Interviewer: The target is an SMI1/KNR4 family protein from Enterococcus: MRNGMLELTDRVGLDYYFVSLSTEKDSLVIRSLNNYCKPIDKAVKLAEIEELTFGAEGELDFICFDYEEEHYHFIDYGNHLMPFLSDILRPLSVSY

The starting antibody Fv, numbered sequentially along each chain, is: VH: EVKLQESGPSLVKPSQTLSLTCSVTGDSVTRGIRSWIRQFPGNRLEYMGFVFRKDMTLYNPSLKSRISITRDTSKNQYYLDLNSVTTEDTAVYYCANFDRPYWGQGTTVTVSS VL: DIELTQSPATLSVTPGNSVSISCRASQSDDDDDDDLIVFWYQQKSHESPRLLIKYNDELYSGIPSRFSGSGSGTDFTLSINSVETEDLAVYFCQQINDFIFTFGGGTKLEIK

Co-folded model of the target and the binder:
Amino acid sequence: MRNGMLELTDRVGLDYYFVSLSTEKDSLVIRSLNNYCKPIDKAVKLAEIEELTFGAEGELDFICFDYEEEHYHFIDYGNHLMPFLSDILRPLSVSY
Amino acid sequence: EVKLQESGPSLVKPSQTLSLTCSVTGDSVTRGIRSWIRQFPGNRLEYMGFVFRKDMTLYNPSLKSRISITRDTSKNQYYLDLNSVTTEDTAVYYCANFDRPYWGQGTTVTVSS
Amino acid sequence: DIELTQSPATLSVTPGNSVSISCRASQSDDDDDDDLIVFWYQQKSHESPRLLIKYNDELYSGIPSRFSGSGSGTDFTLSINSVETEDLAVYFCQQINDFIFTFGGGTKLEIK
């Protein structure tokens, strides 16, 4: 399980979440970090992830992807979120 | 050279709001995780919260709705507001940048009637 | 929810001897496979903390090589090889896995 920052974009707009990330079978499970944070509870099926991208924004690394018409943008603030998500998402990543 | 400098009152009465300013030089206040940290008598450090890109904030649950951290990009400053203070809020207050570990020199705030 | 326990609370040492300071995380939730990431700080009297060690074992720029960090999982150690009188300070660990960025209670190093 690893904590992260999530920018989530849907049809209505952009929102921000502080999340706890874990895996359950073939899904990435995304839940609010604690009871004080904005609530979120999602399960993303790994096989249905599209447009997986790794990058950097200034000094902070990010991972983003599309799932069910939503854009997920995860930010690594230095707690090794990037290696954690890479291990989960590696079968889906494309090297250029 | 990056510098962080705290400023504000050294004495605040109970029930008032403690308001502090962090002035940032050599870096943009919009970069990094802009934090407030306090140190109680007896050395215990407490991370109070941060403001981060696009004005995301996260606060220590122990401070709940008493705390607000904001910033002003035109002045290159960020701020701490702590409402309804008690003598338990007497501490040295630091501003700090987490991802590049710069700390201010700290400012002592005493809460006393 | 991550609590950090430092031990000992106070440590007295003769200059030239080596010391170790322990930082142990308590985990109360069911997910104990997470590797903690800790930073170590030194705070001398009347100064703000300064960073010594990043990412468990990475010596920060400008810090003397007699300082080192080690450990993984939930148990971490700051070591000072051949303590010098200038090392008189309080030492703190900090976890960076939880957004509260919890500090340990500190260890006071005294010169005997």
């Amino acid at each position: 399980m690893r904590n992260g920052m999530l920018e989530l974009t849907d049809r209505v707009g952009l929102d921000y979440y502080f999340v706890s990330l874990s895996t359950e079978k073939d899904s990435l499970v995304i839940r609010s970090l604690n009871n004080y944070c904005k609530p979120i509870d999602k399960a993303v099926k790994l096989a249905e992830i599209e447009e997986l991208t790794f990058g950097a924004e200034g000094e902070l690394d990010f991972i983003c992807f599309d799932y069910e018409e939503e854009h997920y943008h995860f930010i690594d603030y230095g707690n090794h979120l990037m290696p954690f998500l890479s291990d989960i998402l590696r079968p889906l990543s494309v090297s250029y | 050279e990056v510098k962080l400098q705290e400023s504000g009152p050294s004495l605040v009465k109970p029930s008032q709001t403690l308001s502090l300013t962090c002035s940032v030089t050599g870096d943009s206040v919009t970069r990094g995780i802009r934090s407030w940290i306090r140190q109680f008598p007896g050395n215990r450090l407490e991370y109070m919260g941060f403001v981060f890109r696009k004005d995301m904030t996260l606060y220590n649950p122990s401070l709940k709705s008493r705390i607000s951290i904001t910033r002003d990009t035109s002045k290159n400053q960020y701020y701490l507001d702590l409402n309804s203070v008690t003598t338990e809020d007497t501490a040295v207050y630091y501003c700090a940048n987490f991802d590049r570990p710069y700390w201010g020199q700290g400012t002592t705030v005493t809460v006393s009637s | 929810d991550i609590e950090l326990t430092q031990s000992p609370a106070t440590l007295s040492v003769t200059p030239g001897n080596s010391v170790s300071i322990s930082c142990r995380a308590s985990q109360s939730d069911d997910d104990d496979d997470d590797d903690l990431i800790v930073f170590w700080y030194q705070q001398k009297s009347h100064e703000s903390p300064r960073l010594l060690i990043k990412y468990n074992d990475e010596l920060y720029s400008g810090i003397p090589s007699r300082f080192s960090g080690s450990g993984s999982g939930t148990d971490f150690t700051l070591s000072i090889n051949s303590v010098e009188t200038e090392d008189l300070a309080v030492y703190f660990c900090q976890q960076i896995n939880d957004f509260i960025f919890t500090f340990g209670g500190g260890t006071k190093l005294e010169i005997k």

Designer: Every structure here is computed, and every effect comes from comparing modelled interfaces rather than from measurement.

Interviewer: With H: and L: marking the antibody's heavy and light chains, and target residues unprefixed, what does H:Arg53Asp/L:Phe99Gln do?

Designer: It is predicted to bind worse, so the starting design remains the parent. H:Arg53 forms salt bridges with Glu7 and Glu57, while L:Phe99 lies against Gly4, Met5, Phe18, Leu33 and Tyr77. The variant cannot be placed reliably, but an acid facing acids and an amide on a greasy patch are both plausible liabilities.

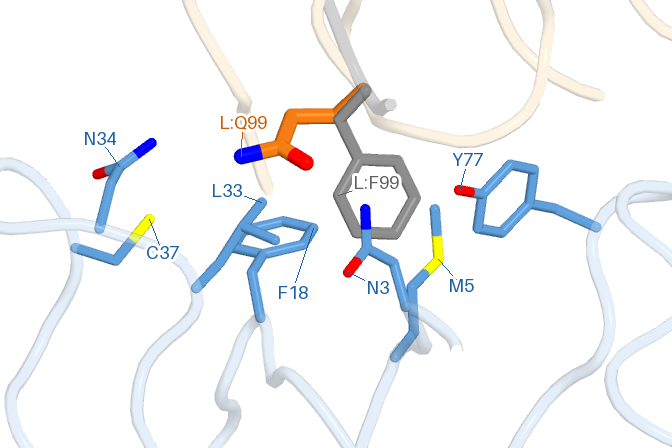
L:Phe99Gln overlaid on the parent's pose near Met5, Phe18, Leu33 and Tyr77, with the old side chain gray, the new one orange and target residues blue. These views use one predicted model apiece and draw its polar contacts as dashes; the text goes by what most predictions agree on, which may be fewer bonds.

Interviewer: What about L:Asp35Gly/L:Tyr55Ile?

Designer: Predicted binding is about the same, and the parent stays. L:Asp35 only grazes Arg2, and glycine makes no lasting contact. L:Tyr55 brushes Gly78 and His80, whereas isoleucine rests against His80. Both positions seem peripheral here.

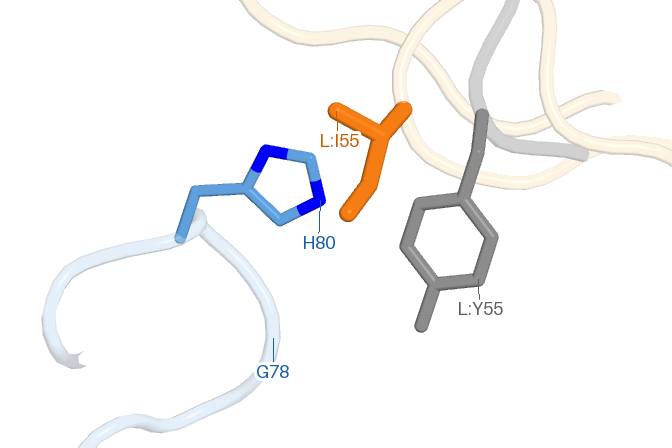
L:Tyr55Ile beside Gly78 and His80.

Interviewer: And L:Ile37Thr/L:Phe99Trp?

Designer: This pair is predicted to bind worse and is dropped. L:Ile37 sits against Asn79 and His80, and threonine offers less nonpolar surface. Tryptophan may be too bulky for the patch L:Phe99 covers, though without a trustworthy pose neither explanation can be checked.

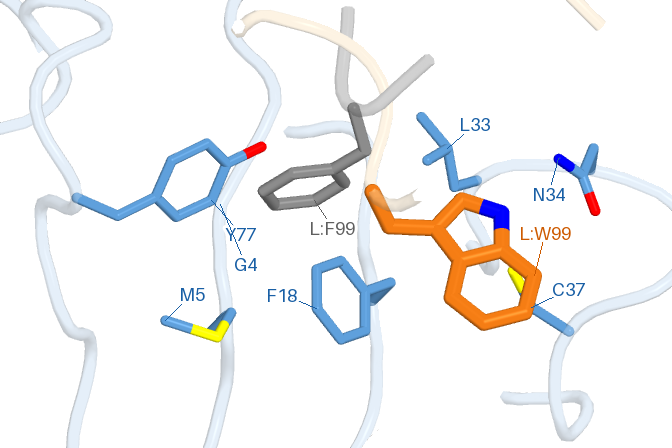
L:Phe99Trp with Met5, Phe18, Leu33 and Tyr77.

Interviewer: How does H:Met56Phe/H:Asp99Asn fare?

Designer: It is predicted to bind better and becomes the parent. In CDR-H3, H:Asp99 sits near the like-charged Glu59; asparagine removes that charge and hydrogen-bonds to the Tyr77 backbone. In CDR-H2, methionine touches Tyr16 and Phe18, but phenylalanine only Tyr16, while H:Lys54 gains Leu14. Relieved repulsion is a likely contributor, though the replacements are not separated.

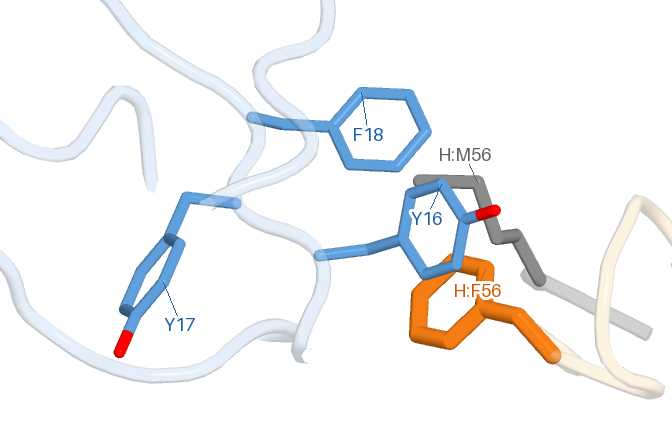
H:Met56Phe next to Tyr16, Tyr17 and Phe18.

Interviewer: What happens with H:Lys54His/H:Arg100Lys?

Designer: Predicted binding improves, and both are carried forward. H:His54 keeps the lysine's contact with Leu14 and adds a hydrogen bond to Tyr16. H:Lys100 still leans on Glu59 but loses arginine's salt bridge. Elsewhere, L:Ile37 gains His80 and H:Asp27 comes near Glu59's like charge. The new contacts may outweigh those electrostatic costs.

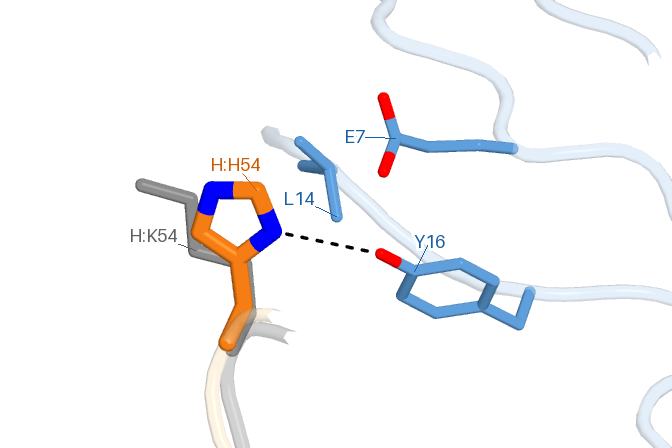
H:Lys54His among Glu7, Leu14 and Tyr16.

Interviewer: What comes of H:Phe50Arg/L:Phe101Leu?

Designer: The variant is predicted to bind far worse, leaving the parent in place. Both original rings meet Phe18, and L:Phe101 also meets Tyr77. No dependable pose emerges, but putting a charge and a smaller side chain into this aromatic cluster probably disrupts it.

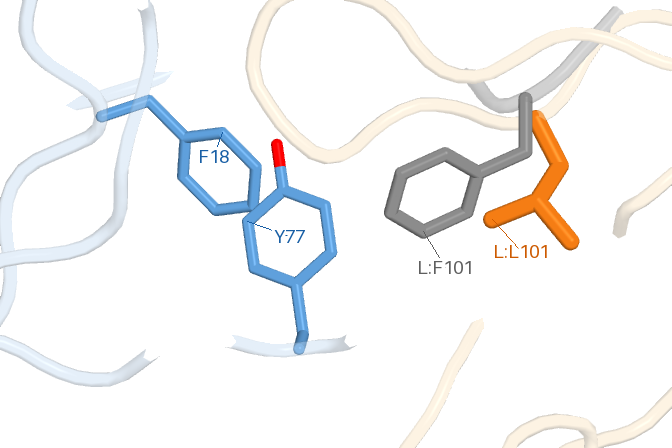
L:Phe101Leu overlaid on the parent's pose, with Phe18 and Tyr77.

Interviewer: And the step H:Arg31Asn/L:Asn97Tyr?

Designer: That gives a new parent, predicted to bind better. H:Arg31 has no stable contact, and asparagine just reaches Gly58. In CDR-L3, L:Tyr97 retains the backbone hydrogen bond to Tyr77, adds one to Asn3, and lays its ring against Asn3 and Leu33. H:Asn99 also settles against Tyr77 and Gly78, and L:Asp98 against Asn34. The broader coverage plausibly helps.

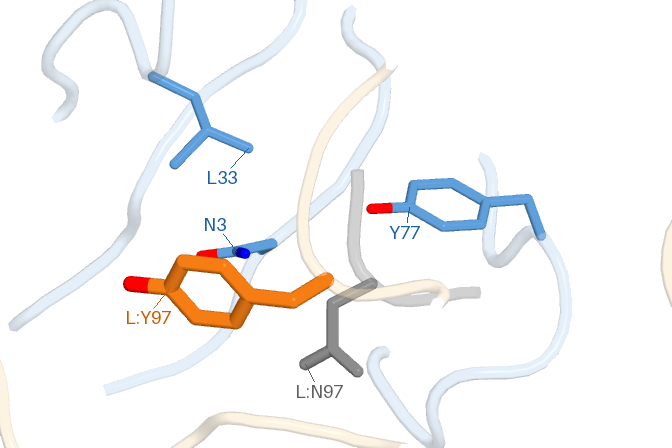
L:Asn97Tyr with Asn3, Leu33 and Tyr77.

Interviewer: Where does L:Ile96Ser/L:Phe99Pro lead?

Designer: To a design predicted to bind far better, which takes over as parent. L:Ile96 rests on Gly78 and Asn79, whereas serine hydrogen-bonds to the Gly78 backbone. L:Phe99 by now touches Phe18 and Tyr36; proline keeps both, adds Tyr77 and may stiffen the loop. H:Val2 and H:Asp27 gain contacts around Gly58 and Glu59, although H:Arg53 loses Glu7, H:Leu58 loses Cys37 and H:Pro61 loses Tyr36. The antibody seems to settle a little differently.

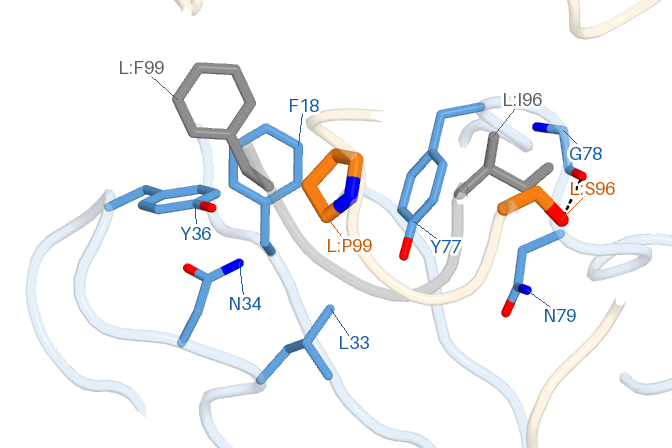
L:Phe99Pro and L:Ile96Ser with Phe18, Tyr36, Tyr77, Gly78 and Asn79.

Interviewer: What is the result of H:His54Phe/L:Tyr97Ile?

Designer: It is predicted to bind far worse and is set aside. H:Phe54 touches Leu14 and Tyr16 but cannot make histidine's hydrogen bond. L:Ile97 keeps the backbone bond to Tyr77 while losing Asn3 and Leu33. H:Val2 and H:Asp27 also let go of the Glu59 loop, and gains elsewhere apparently do not compensate.

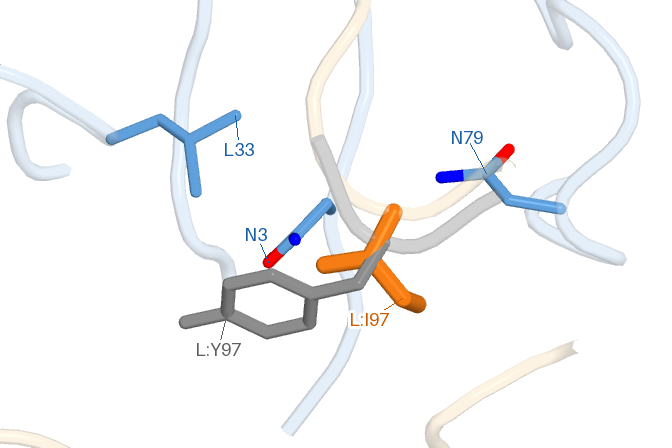
L:Tyr97Ile near Asn3, Leu33 and Asn79.

Interviewer: How about H:Phe56Val/H:Tyr102Gly?

Designer: Predicted binding falls sharply, so the parent stands. H:Phe56 now spans Met5, Tyr16, Phe18 and Cys37, while valine reaches only Tyr16. H:Tyr102 lies against Glu59 and hydrogen-bonds to it, and glycine does neither. A new salt bridge from H:Arg34 to Glu59 seems a poor substitute for the lost rings.

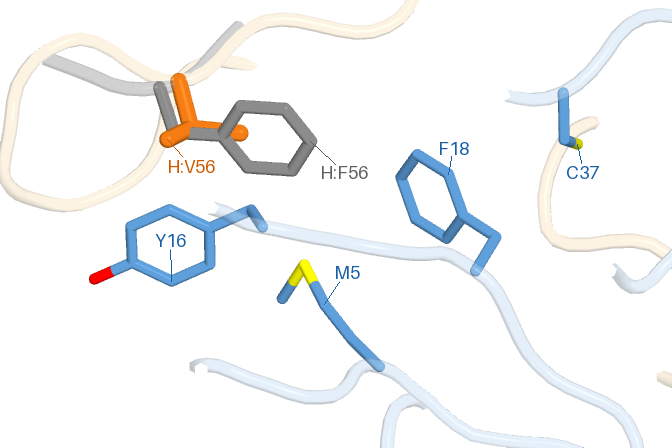
H:Phe56Val with Met5, Tyr16, Phe18 and Cys37.

Interviewer: What does H:Asn31Ser/L:Ser96Ala do?

Designer: It is predicted to bind far worse and is not kept. In this parent, H:Asn31 touches Glu57 and hydrogen-bonds to its backbone, which the shorter serine fails to reach. L:Ala96 lacks the hydroxyl that bonds to Gly78 and merely skims Asn3, Tyr77 and Asn79. H:Asp27 and H:Tyr102 lose their bonds to Glu59 too, suggesting that these polar anchors support one another.

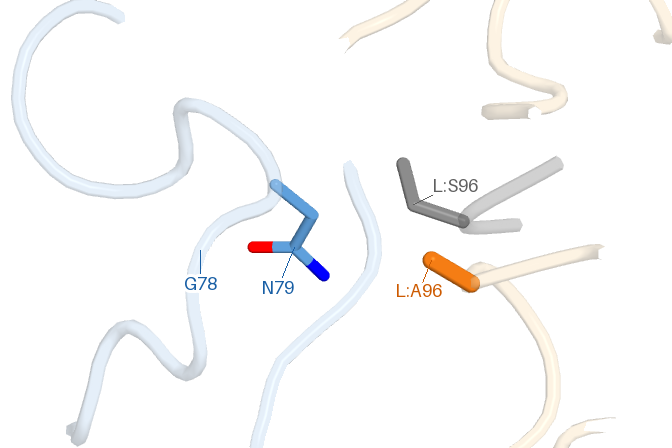
L:Ser96Ala beside Gly78 and Asn79.

Interviewer: And H:Asp27Gln/L:Tyr97Trp?

Designer: There is no clear change in predicted binding, and the parent is retained. L:Trp97 reproduces tyrosine's contacts. H:Gln27 touches Glu59 without the charge conflict, but gives up aspartate's contact with Gly58 and its bond to the Glu59 backbone. H:Asn31 trades its bond to Glu57 for one to Glu59, from which H:Tyr102 detaches. Gains and losses may cancel.

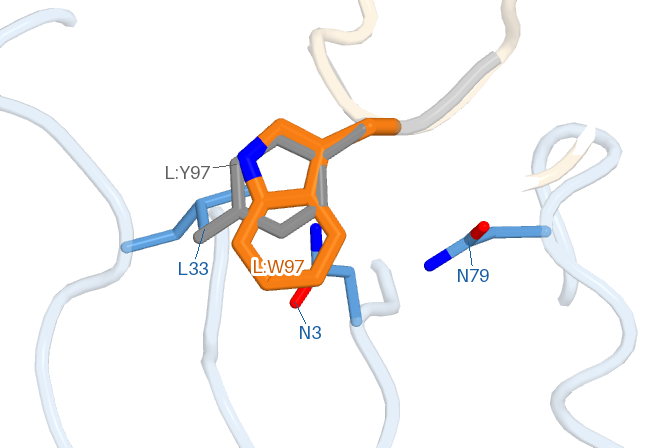
L:Tyr97Trp near Asn3, Leu33 and Asn79.

Interviewer: What follows from H:Phe52His/L:Ser96Tyr?

Designer: The variant is predicted to bind far worse and is discarded. H:Phe52 nestles among Met5, Tyr16, Leu60 and Ile75, while the more polar histidine loses Met5 and hardly meets the rest. L:Tyr96 forfeits the Gly78 bond and finds no lasting partner, perhaps for lack of room. The pose shifts, and H:Val2 and H:Asp27 leave the Glu59 loop.

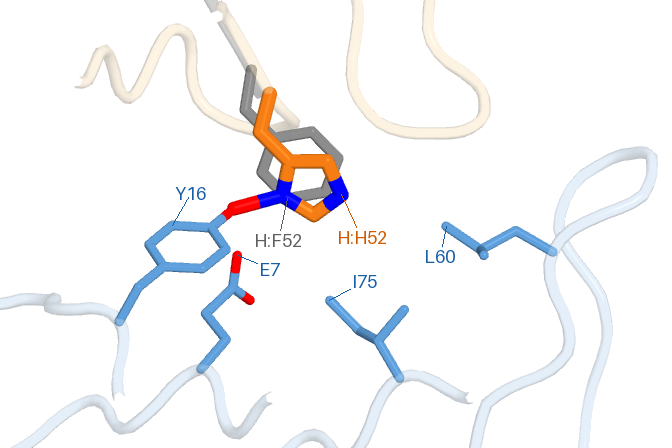
H:Phe52His with Glu7, Tyr16, Leu60 and Ile75, the old binder overlaid on the new pose.

Interviewer: How does L:Phe39Gln/L:Tyr55Leu compare?

Designer: It is predicted to bind worse, so the parent is unchanged. Either residue at L:39 only brushes Gly78, and either at L:55 rests on His80, so the local contacts do not explain it. The effect may be indirect, since H:Asn31 and H:Tyr102 lose their hydrogen bonds to Glu57 and Glu59.

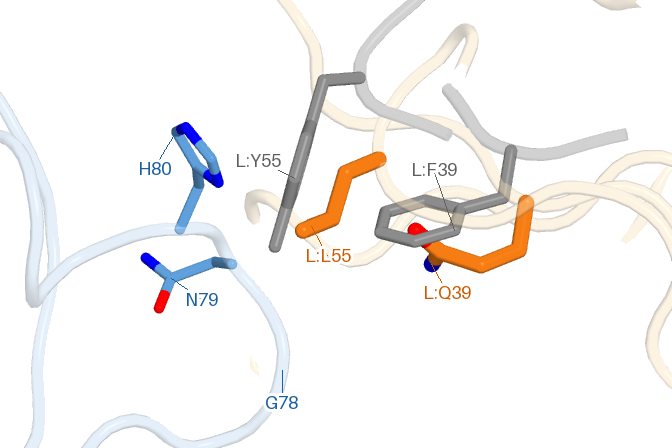
L:Tyr55Leu and L:Phe39Gln with Gly78, Asn79 and His80.

Interviewer: What about H:Arg53Tyr/L:Tyr97Phe?

Designer: This step is predicted to bind far worse and is not adopted. L:Phe97 preserves tyrosine's contacts. H:Tyr53 touches Glu57 and hydrogen-bonds to it and to Tyr16, but the salt bridge with Glu57 is gone, as is the hold of H:Val2 and H:Asp27 on the Glu59 loop. I suspect the lost charge, though the missing hydroxyl at L:97 could also matter.

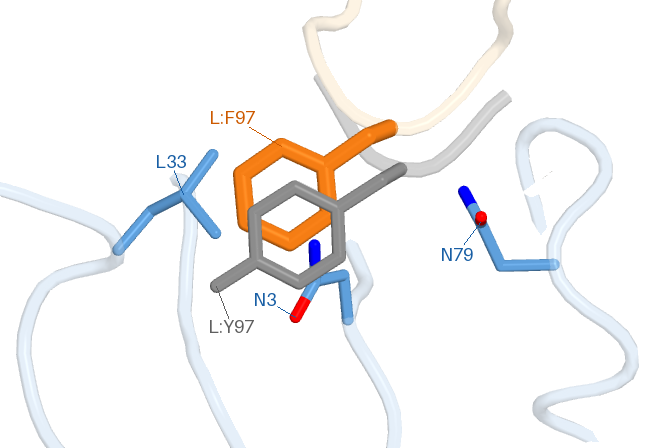
L:Tyr97Phe near Asn3, Leu33 and Asn79.

Interviewer: Which design is best overall?

Designer: The one combining H:Arg31Asn/H:Lys54His/H:Met56Phe/H:Asp99Asn/H:Arg100Lys with L:Ile96Ser/L:Asn97Tyr/L:Phe99Pro. It has a confidently modelled interface and is predicted to bind far better than the start.

Its sequence is: VH: EVKLQESGPSLVKPSQTLSLTCSVTGDSVTNGIRSWIRQFPGNRLEYMGFVFRHDFTLYNPSLKSRISITRDTSKNQYYLDLNSVTTEDTAVYYCANFNKPYWGQGTTVTVSS VL: DIELTQSPATLSVTPGNSVSISCRASQSDDDDDDDLIVFWYQQKSHESPRLLIKYNDELYSGIPSRFSGSGSGTDFTLSINSVETEDLAVYFCQQSYDPIFTFGGGTKLEIK

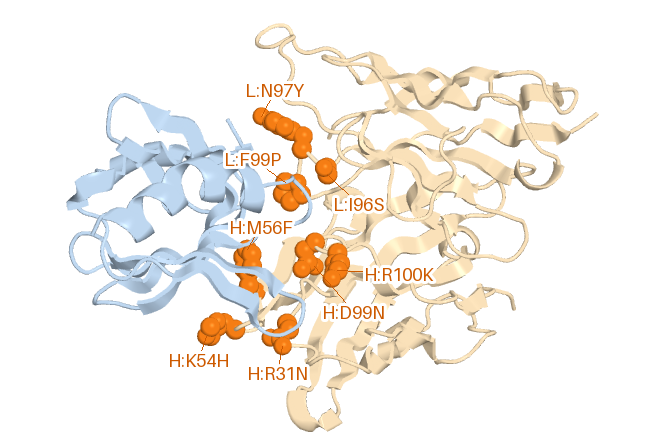
The whole final complex, with the target pale blue, the binder pale orange and side chains that differ from the start as orange spheres.

Interviewer: What does this target want from a binder?

Designer: The predictions favor rings over the surface formed by Met5, Tyr16, Phe18, Tyr36, Ile75 and Tyr77: phenylalanines at H:50, H:52, H:56 and L:101, and a compact proline at L:99. Tyrosine, or apparently tryptophan, at L:97 covers Asn3 and Leu33.

Around that core they favor well-placed hydrogen bonds, from H:His54 to Tyr16, L:Ser96 to the Gly78 backbone and H:Asn31 to the Glu57 backbone. The acidic stretch suits a positive H:Arg53 facing Glu57, with neutral H:Asn99 and H:Tyr102 at Glu59.

Because the replacements come in pairs, individual preferences remain inferences. The predictions argue against shrinking the core rings or making them polar, removing the charge at H:53, putting a bulky residue at L:96, and loosening the hold on the Glu59 loop, a loss shared by several of the designs that fare worst.